Scientist: An arginine on a loop of our target, a DUF2577 family protein, meets both chains of the starting antibody Fv.

The target is: MQNSNESTQNLGADLRRVVKKYGENKEVALIYGTVIGVKPIEILVDGTTDALQAADLTVSLSLTNQSVQATFNGTTSTLIVENALKRGERVAMLSDTAHDRIYVVERATDGQ

The starting Fv, numbered sequentially along each chain, is: VH: QVQLQQSGPELVRPGASVKMSCKASGYTFTNLFMHWVKQRPGQALEWIGMIHPGNGYITLNQKFRGKATLNVDKSSNTAYMQLSSLTSEDSAVYYCARFNYYFDYWGQGTTLTVSS VL: DIQMTQSPASLSASVGETVTITCRASENIDNDLTWYQQKQGKSPQLLVYNANKLYEGVPSRFSGSGSGTQFSLKINSLQPEDFGGYFCQHLITSPDTFGGGTKLEVK

A model of the two together, with the target as the first chain:
Amino acid sequence: MQNSNESTQNLGADLRRVVKKYGENKEVALIYGTVIGVKPIEILVDGTTDALQAADLTVSLSLTNQSVQATFNGTTSTLIVENALKRGERVAMLSDTAHDRIYVVERATDGQ
Amino acid sequence: QVQLQQSGPELVRPGASVKMSCKASGYTFTNLFMHWVKQRPGQALEWIGMIHPGNGYITLNQKFRGKATLNVDKSSNTAYMQLSSLTSEDSAVYYCARFNYYFDYWGQGTTLTVSS
Amino acid sequence: DIQMTQSPASLSASVGETVTITCRASENIDNDLTWYQQKQGKSPQLLVYNANKLYEGVPSRFSGSGSGTQFSLKINSLQPEDFGGYFCQHLITSPDTFGGGTKLEVK
């Protein structure tokens, strides 16, 4: 007869192993910075002398210039949405140390 | 109102050093980069470098490495630039300018004359 | 470093004329170009940012255009106060190099 108690004990150990492997919280931190260059992108992290380079960053598409096609009365035109980051802009970023990535999520301003 | 008030004119001998100042008022000094620019008579402006007063981050134009040193004093809202080993090529007007998406405010300039 | 080539270096014109000054960047700088006016003995004054946006208080007779590597500043119907120096600067990355300048003189 199969050992259902052994399966239960093994399941408990297996669950702890899965939670440890996949449930451990590797820190994702909200950090802020200032854009100091835009081609290539370069961001100075608040409170540090560390400048993040393009290779360290993933930038939200909404923070780039975008071309969109617009059709009006059968005529299609290209519109440029000028929303790329500019030097001096403040940004909020997510630092994912587990994956060596920093995600530039959105512009940040002082609460006015 | 934002104001950048620079120190007065300097007359110095070759080989000496000089330290000029740029006092900021009307905004939070530690929030914005301060930049320095050189203008020799009848010539184009040259970008010297920038400093972030909040954390001390500095970028210098390679042309001015070893020539210019940037510092700030947060308690007095003052940026400083020191120029060393002066030669006649350093005779110029030097401007400070703050960067807030563009250079919107400039100091009045400090005239440096290096003469034998 | 990105080089800014400005032309002409000197320009004579009469009150009421329209003039155009150009800047060329050695690399694509998108629209990160500024224009300044500088009167003799004075600090620079911002005219145009992001290639074509007028800074507050600048008269509408000034206009900027261009993107990429070619840019222009146009002054319609020159006024006596418009004579002086003009120069461009890119803001894409350090060092923030300047154009060589244009001296606009009354004819």
């Amino acid at each position: 007869m199969q050992n259902s108690n052994e399966s239960t004990q093994n399941l408990g150990a297996d669950l702890r192993r899965v939670v440890k492997k996949y449930g451990e919280n590797k820190e994702v931190a909200l950090i802020y910075g200032t854009v100091i260059g835009v081609k290539p992108i370069e961001i100075l992290v608040d409170g540090t002398t560390d400048a993040l380079q393009a290779a360290d960053l993933t930038v939200s598409l909404s923070l780039t210039n975008q071309s969109v096609q617009a059709t009006f009365n059968g005529t299609t035109s290209t519109l440029i949405v000028e929303n790329a980051l500019k030097r001096g802009e403040r940004v909020a970023m997510l630092s994912d140390t587990a994956h060596d990535r920093i995600y530039v999520v959105e512009r940040a301003t002082d609460g006015q | 109102q934002v104001q950048l008030q620079q120190s007065g004119p300097e007359l110095v001998r070759p080989g000496a050093s000089v330290k000029m100042s740029c006092k900021a008022s009307g905004y939070t000094f530690t929030n914005l980069f301060m930049h320095w620019v050189k203008q020799r008579p009848g010539q184009a402006l040259e970008w010297i470098g920038m400093i972030h007063p909040g954390n001390g981050y500095i970028t210098l134009n390679q042309k001015f490495r070893g020539k210019a040193t940037l510092n700030v004093d947060k308690s007095s809202n003052t940026a400083y630039m020191q120029l060393s080993s002066l030669t006649s090529e350093d005779s110029a007007v030097y401007y400070c300018a703050r960067f807030n998406y563009y250079f919107d405010y400039w100091g009045q300039g400090t005239t440096l004359t290096v003469s034998s | 470093d990105i080089q800014m080539t400005q032309s002409p270096a000197s320009l004579s014109a009469s009150v009421g004329e329209t003039v155009t000054i150009t800047c060329r960047a050695s690399e694509n700088i998108d629209n990160d170009l500024t224009w300044y006016q500088q009167k003799q003995g004075k600090s620079p004054q911002l005219l145009v940012y992001n290639a074509n946006k007028l800074y507050e208080g600048v008269p509408s007779r000034f206009s900027g255009s261009g993107s990429g590597t070619q840019f222009s500043l146009k002054i319609n119907s020159l006024q006596p106060e418009d004579f002086g120096g003009y120069f461009c600067q890119h803001l894409i990355t350090s060092p923030d190099t300047f154009g060589g300048g244009t001296k606009l003189e009354v004819k």

Colleague: That arginine is target R87, next to K86, while target I36 and L44 form a hydrophobic patch facing the heavy chain. All structures and outcomes here come from computation rather than measurement.

Scientist: With the starting design as the reference, is heavy-chain Y57K an upgrade?

Colleague: No, a large predicted downgrade. The CDR-H2 tyrosine lies against target I36, L44, T49 and A51, whereas the lysine design cannot be placed reliably. A charge probably suits this largely nonpolar surface poorly.

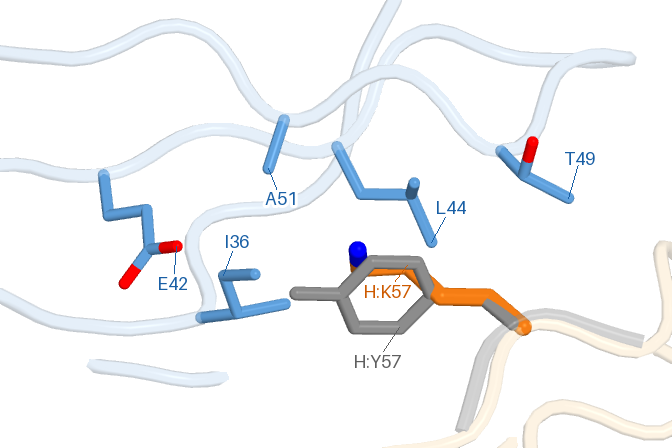
Heavy-chain Y57K is laid onto the reference pose near target I36 and L44, with the old side chain gray, the new orange and target residues blue. In every panel, a dashed line is a polar contact in that particular model; the text goes by what most predictions agree on, which may be fewer bonds.

Scientist: Does heavy-chain F33L leave the target bound more firmly?

Colleague: No, far less firmly, by prediction. This CDR-H1 phenylalanine rests on target I36 and L44, and with leucine no dependable arrangement emerges. Hydrophobicity alone seems insufficient without the ring's reach.

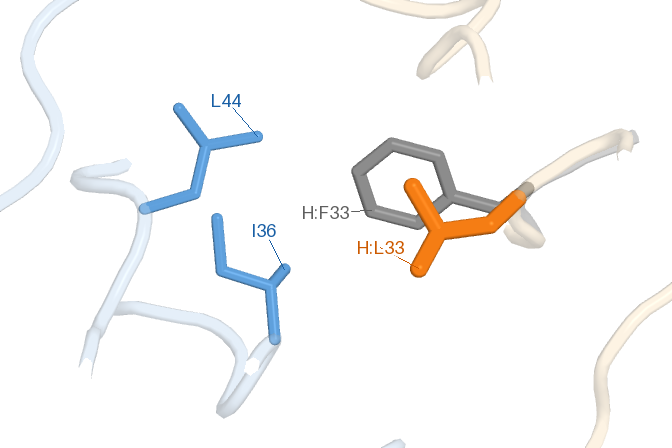
Heavy-chain F33L is shown beside target I36 and L44.

Scientist: Is light-chain D32Q beneficial, detrimental or neutral?

Colleague: Neutral, as computed. Glutamine in CDR-L1 still touches target K86, but the aspartate's salt bridge disappears, as does the hydrogen bond from light-chain N31 to that lysine. The contacts don't explain why this costs so little. Aspartate stays.

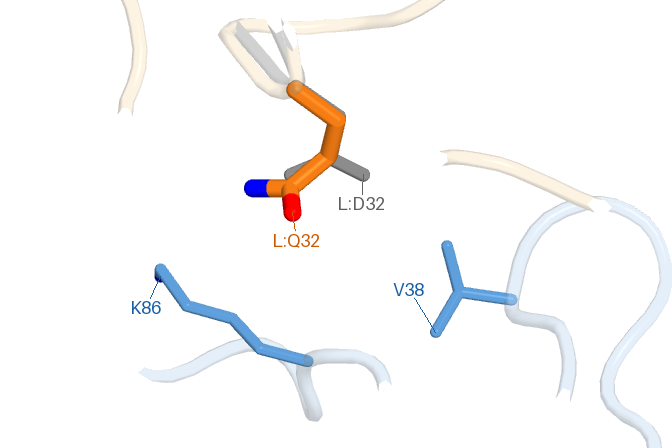
Light-chain D32Q appears with target V38 and K86.

Scientist: Would swapping the reference for light-chain L91W improve our hit?

Colleague: No, it's a predicted setback. Tryptophan in CDR-L3 leans on target K86 and R87, and light-chain N50 gains contact with that lysine, but the leucine's backbone hydrogen bond to target R87 is gone. The bulky ring may disturb the loop's fit despite adding contacts.

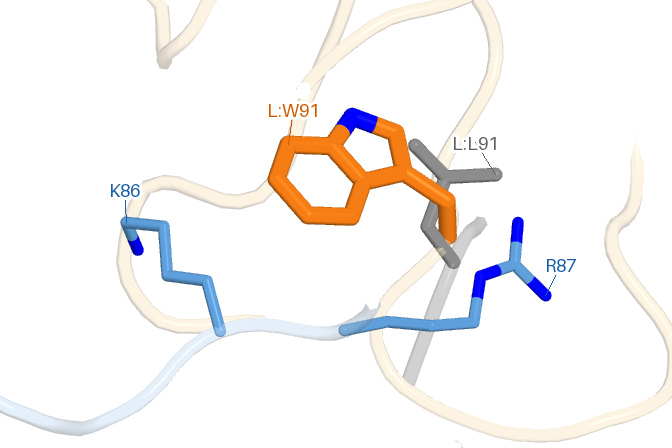
Light-chain L91W is drawn with target K86 and R87.

Scientist: Would ordering light-chain I92V give me a better binder?

Colleague: Yes, a better binder is expected, and this design becomes the reference. Both CDR-L3 residues contact target V38 and K39 and make a backbone-to-backbone hydrogen bond with V38. Valine keeps the beta branch with one carbon fewer, but the unchanged contacts leave the gain unexplained.

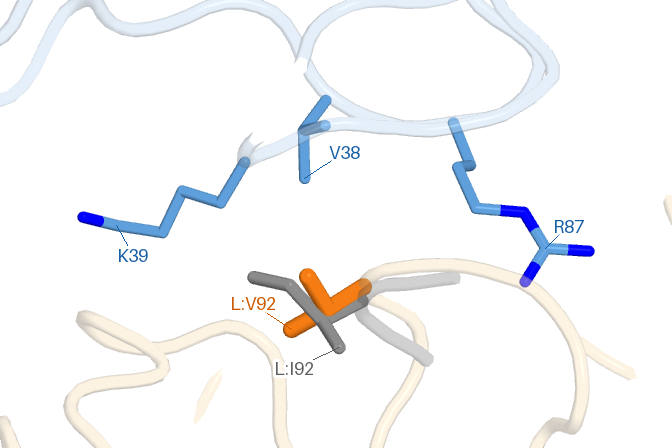
Light-chain I92V is shown near target V38, K39 and R87.

Scientist: Predict the effect of heavy-chain N55M on complex formation.

Colleague: It's predicted to be about unaffected, so the reference stands. The CDR-H2 asparagine touches target T48 and hydrogen-bonds to its backbone. Methionine instead lies against target L44 and D46, perhaps making up in packing for the lost bond.

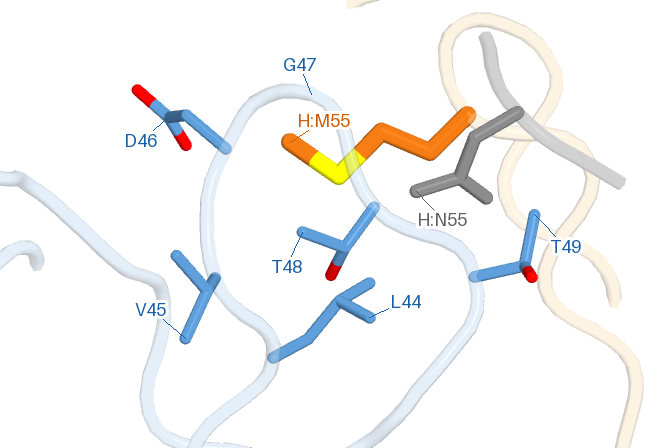
Heavy-chain N55M appears alongside target L44 through T49.

Scientist: Is heavy-chain Y57F an upgrade?

Colleague: No, more of a sidegrade in the predictions. Phenylalanine covers the same target residues, I36, L44, T49 and A51, suggesting that the ring matters more than the hydroxyl in this design. Tyrosine is retained.

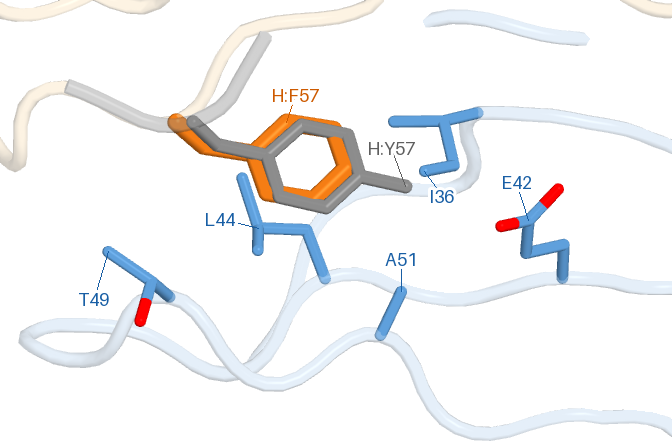
Heavy-chain Y57F is drawn among target I36, L44, T49 and A51.

Scientist: I'm curious whether light-chain N31Y holds the target more firmly than the reference does.

Colleague: No, less firmly, as modelled. The CDR-L1 asparagine hydrogen-bonds to target K86, while tyrosine rests against target E82 instead. Light-chain D32Q loses that same bond without a clear penalty, so accommodating the larger ring may be part of the cost.

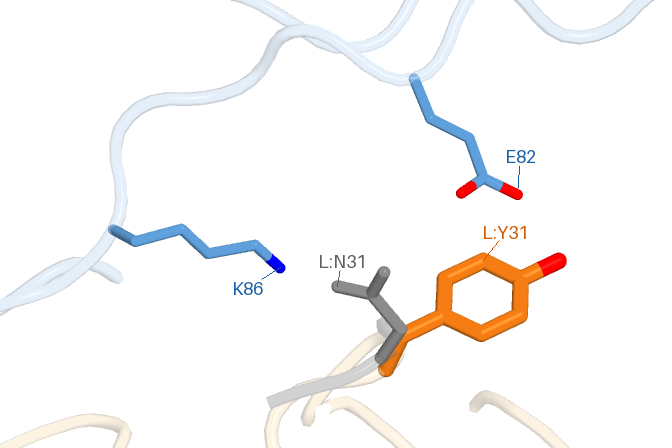
Light-chain N31Y is shown with target E82 and K86.

Scientist: Choose one label for heavy-chain Y57D: beneficial, detrimental or neutral.

Colleague: Detrimental, and severely so by prediction. Where tyrosine spans the patch around target I36 and L44, aspartate yields no trustworthy placement of the antibody. With both charges failing and phenylalanine tolerated, this spot appears to need a broad nonpolar face.

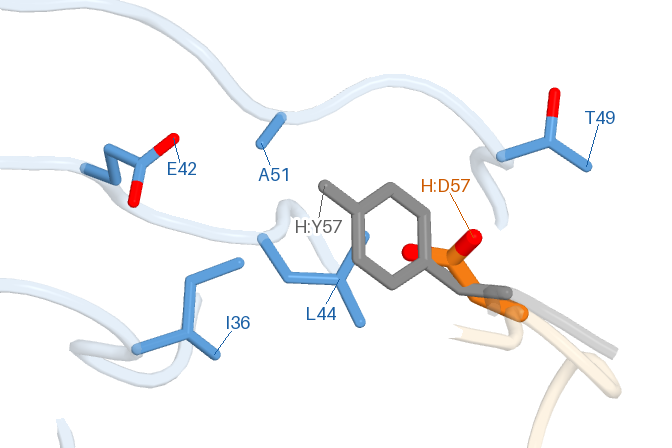
Heavy-chain Y57D appears near target I36, E42 and L44.

Scientist: Now that the reference carries light-chain V92, would adding heavy-chain F33L improve our hit?

Colleague: No, it's again a computed setback, though a plain one this time. Leucine only grazes target I36 and loses the phenylalanine's contact with target L44, supporting the idea that it is too small.

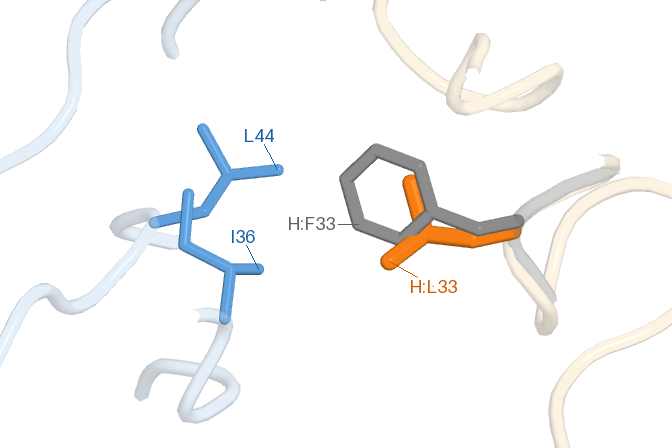
Heavy-chain F33L is drawn with target I36 and L44.

Scientist: Would I get a better binder by ordering heavy-chain N55Q?

Colleague: Yes, a better predicted binder, and the new reference. Glutamine keeps the asparagine's hydrogen bond to the backbone of target T48, adds one to the backbone of V45, and settles against L44 and D46. Its extra methylene plausibly lets the amide reach both backbone sites while packing as methionine does.

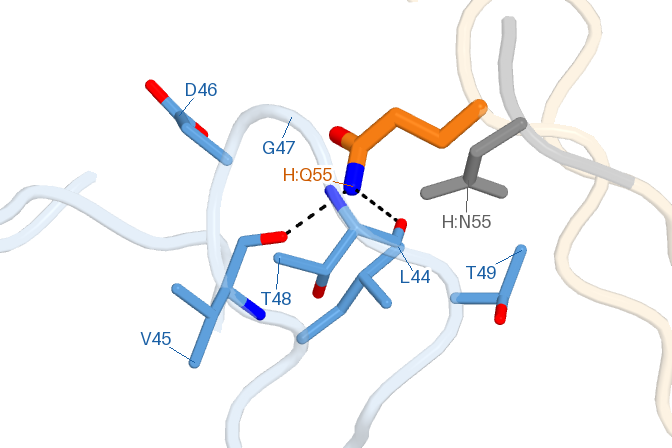
Heavy-chain N55Q is shown beside target L44, V45, D46 and T48.

Scientist: What do you predict for complex formation with heavy-chain Q55L?

Colleague: It's predicted to be disfavored. Leucine touches target L44 and G47, but its side chain cannot make the glutamine's hydrogen bonds. A bond that the reference makes from heavy-chain Y57 to target E42 also disappears, so the cost may extend beyond the replacement itself.

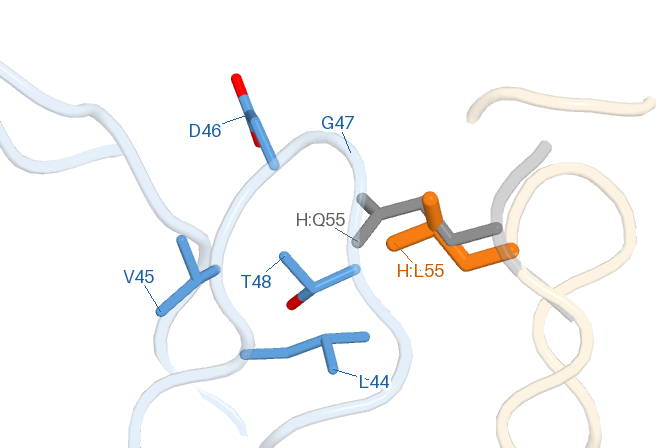
Heavy-chain Q55L appears alongside target L44 through T48.

Scientist: Is heavy-chain Q55I an upgrade?

Colleague: No, a steep downgrade is predicted. Isoleucine meets target L44 and T49 without the glutamine's hydrogen bonds, and heavy-chain H52 loses its contact with target L44. Branching close to the backbone may unsettle CDR-H2, which could explain the larger penalty than with leucine.

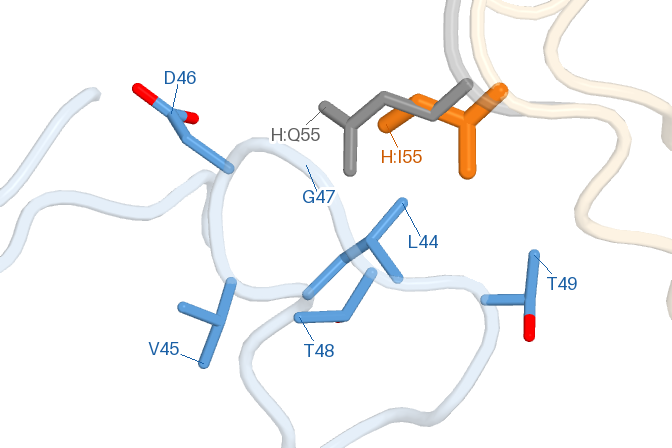
Heavy-chain Q55I is drawn near target L44 through T49.

Scientist: Does heavy-chain Y101R leave the target more firmly bound?

Colleague: No, about as firmly, by computation. Both side chains at this CDR-H3 position lie against target G88 and E89. Arginine forms no salt bridge with that glutamate, so a nearby opposite charge apparently guarantees nothing. The reference keeps tyrosine.

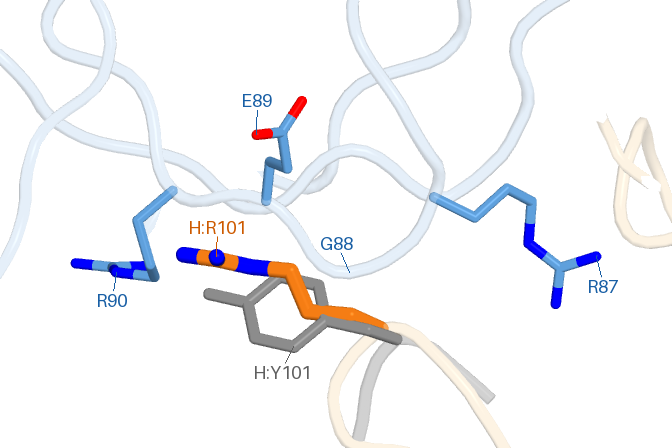
Heavy-chain Y101R is shown with target R87, G88, E89 and R90.

Scientist: Would you call light-chain D96V beneficial, detrimental or neutral?

Colleague: Detrimental, in the predictions. The CDR-L3 aspartate forms a salt bridge with target R87, which valine merely brushes. Light-chain S94 picks up a hydrogen bond to the arginine, but that seems a poor substitute for the charge pair.

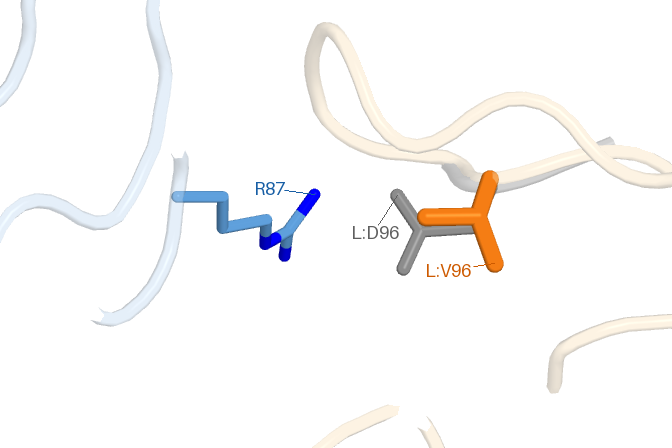
Light-chain D96V appears beside target R87.

Scientist: Would trading the reference for light-chain L91P improve our hit?

Colleague: No, it's a predicted lateral change, so leucine stays. In this reference, leucine only skims target V38 and R87. Proline restores the backbone hydrogen bond to target R87, and light-chain N31 gains a bond to target E82. Why these bring no benefit is unclear from the contacts.

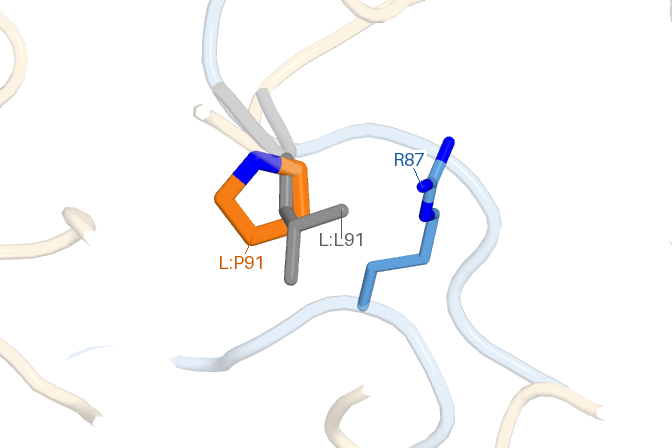
Light-chain L91P is drawn next to target R87.

Scientist: Which design comes out best overall?

Colleague: The one carrying light-chain I92V and heavy-chain N55Q. It is predicted to be far better than the start, with a confidently modelled interface.

Its sequence is: VH: QVQLQQSGPELVRPGASVKMSCKASGYTFTNLFMHWVKQRPGQALEWIGMIHPGQGYITLNQKFRGKATLNVDKSSNTAYMQLSSLTSEDSAVYYCARFNYYFDYWGQGTTLTVSS VL: DIQMTQSPASLSASVGETVTITCRASENIDNDLTWYQQKQGKSPQLLVYNANKLYEGVPSRFSGSGSGTQFSLKINSLQPEDFGGYFCQHLVTSPDTFGGGTKLEVK

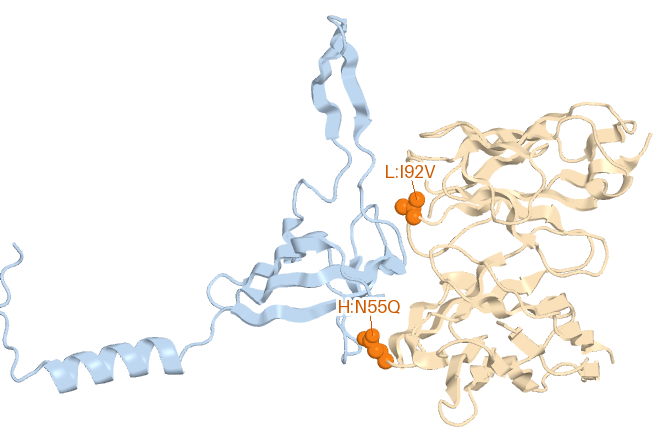
The whole final complex shows the target in pale blue and the antibody in pale orange, with light-chain V92 and heavy-chain Q55 as orange spheres.

Scientist: So what does this target want from a binder?

Colleague: The predictions favor aromatic rings at heavy-chain 33 and 57 over target I36 and L44, with heavy-chain H52 alongside. At heavy-chain 55 they favor glutamine, an amide long enough to reach the backbone of target V45 and T48. They also prefer a compact valine at light-chain 92 against target V38 and K39, an aspartate at light-chain 96 paired with target R87, and asparagine over tyrosine at light-chain 31.

There is some latitude, since glutamine at light-chain 32, proline at light-chain 91 and arginine at heavy-chain 101 are each tolerated. The predictions argue against a charge at heavy-chain 57, shrinking heavy-chain 33 to leucine, branched hydrophobic residues at heavy-chain 55, bulky rings at light-chain 31 or 91, and taking the acidic partner away from target R87.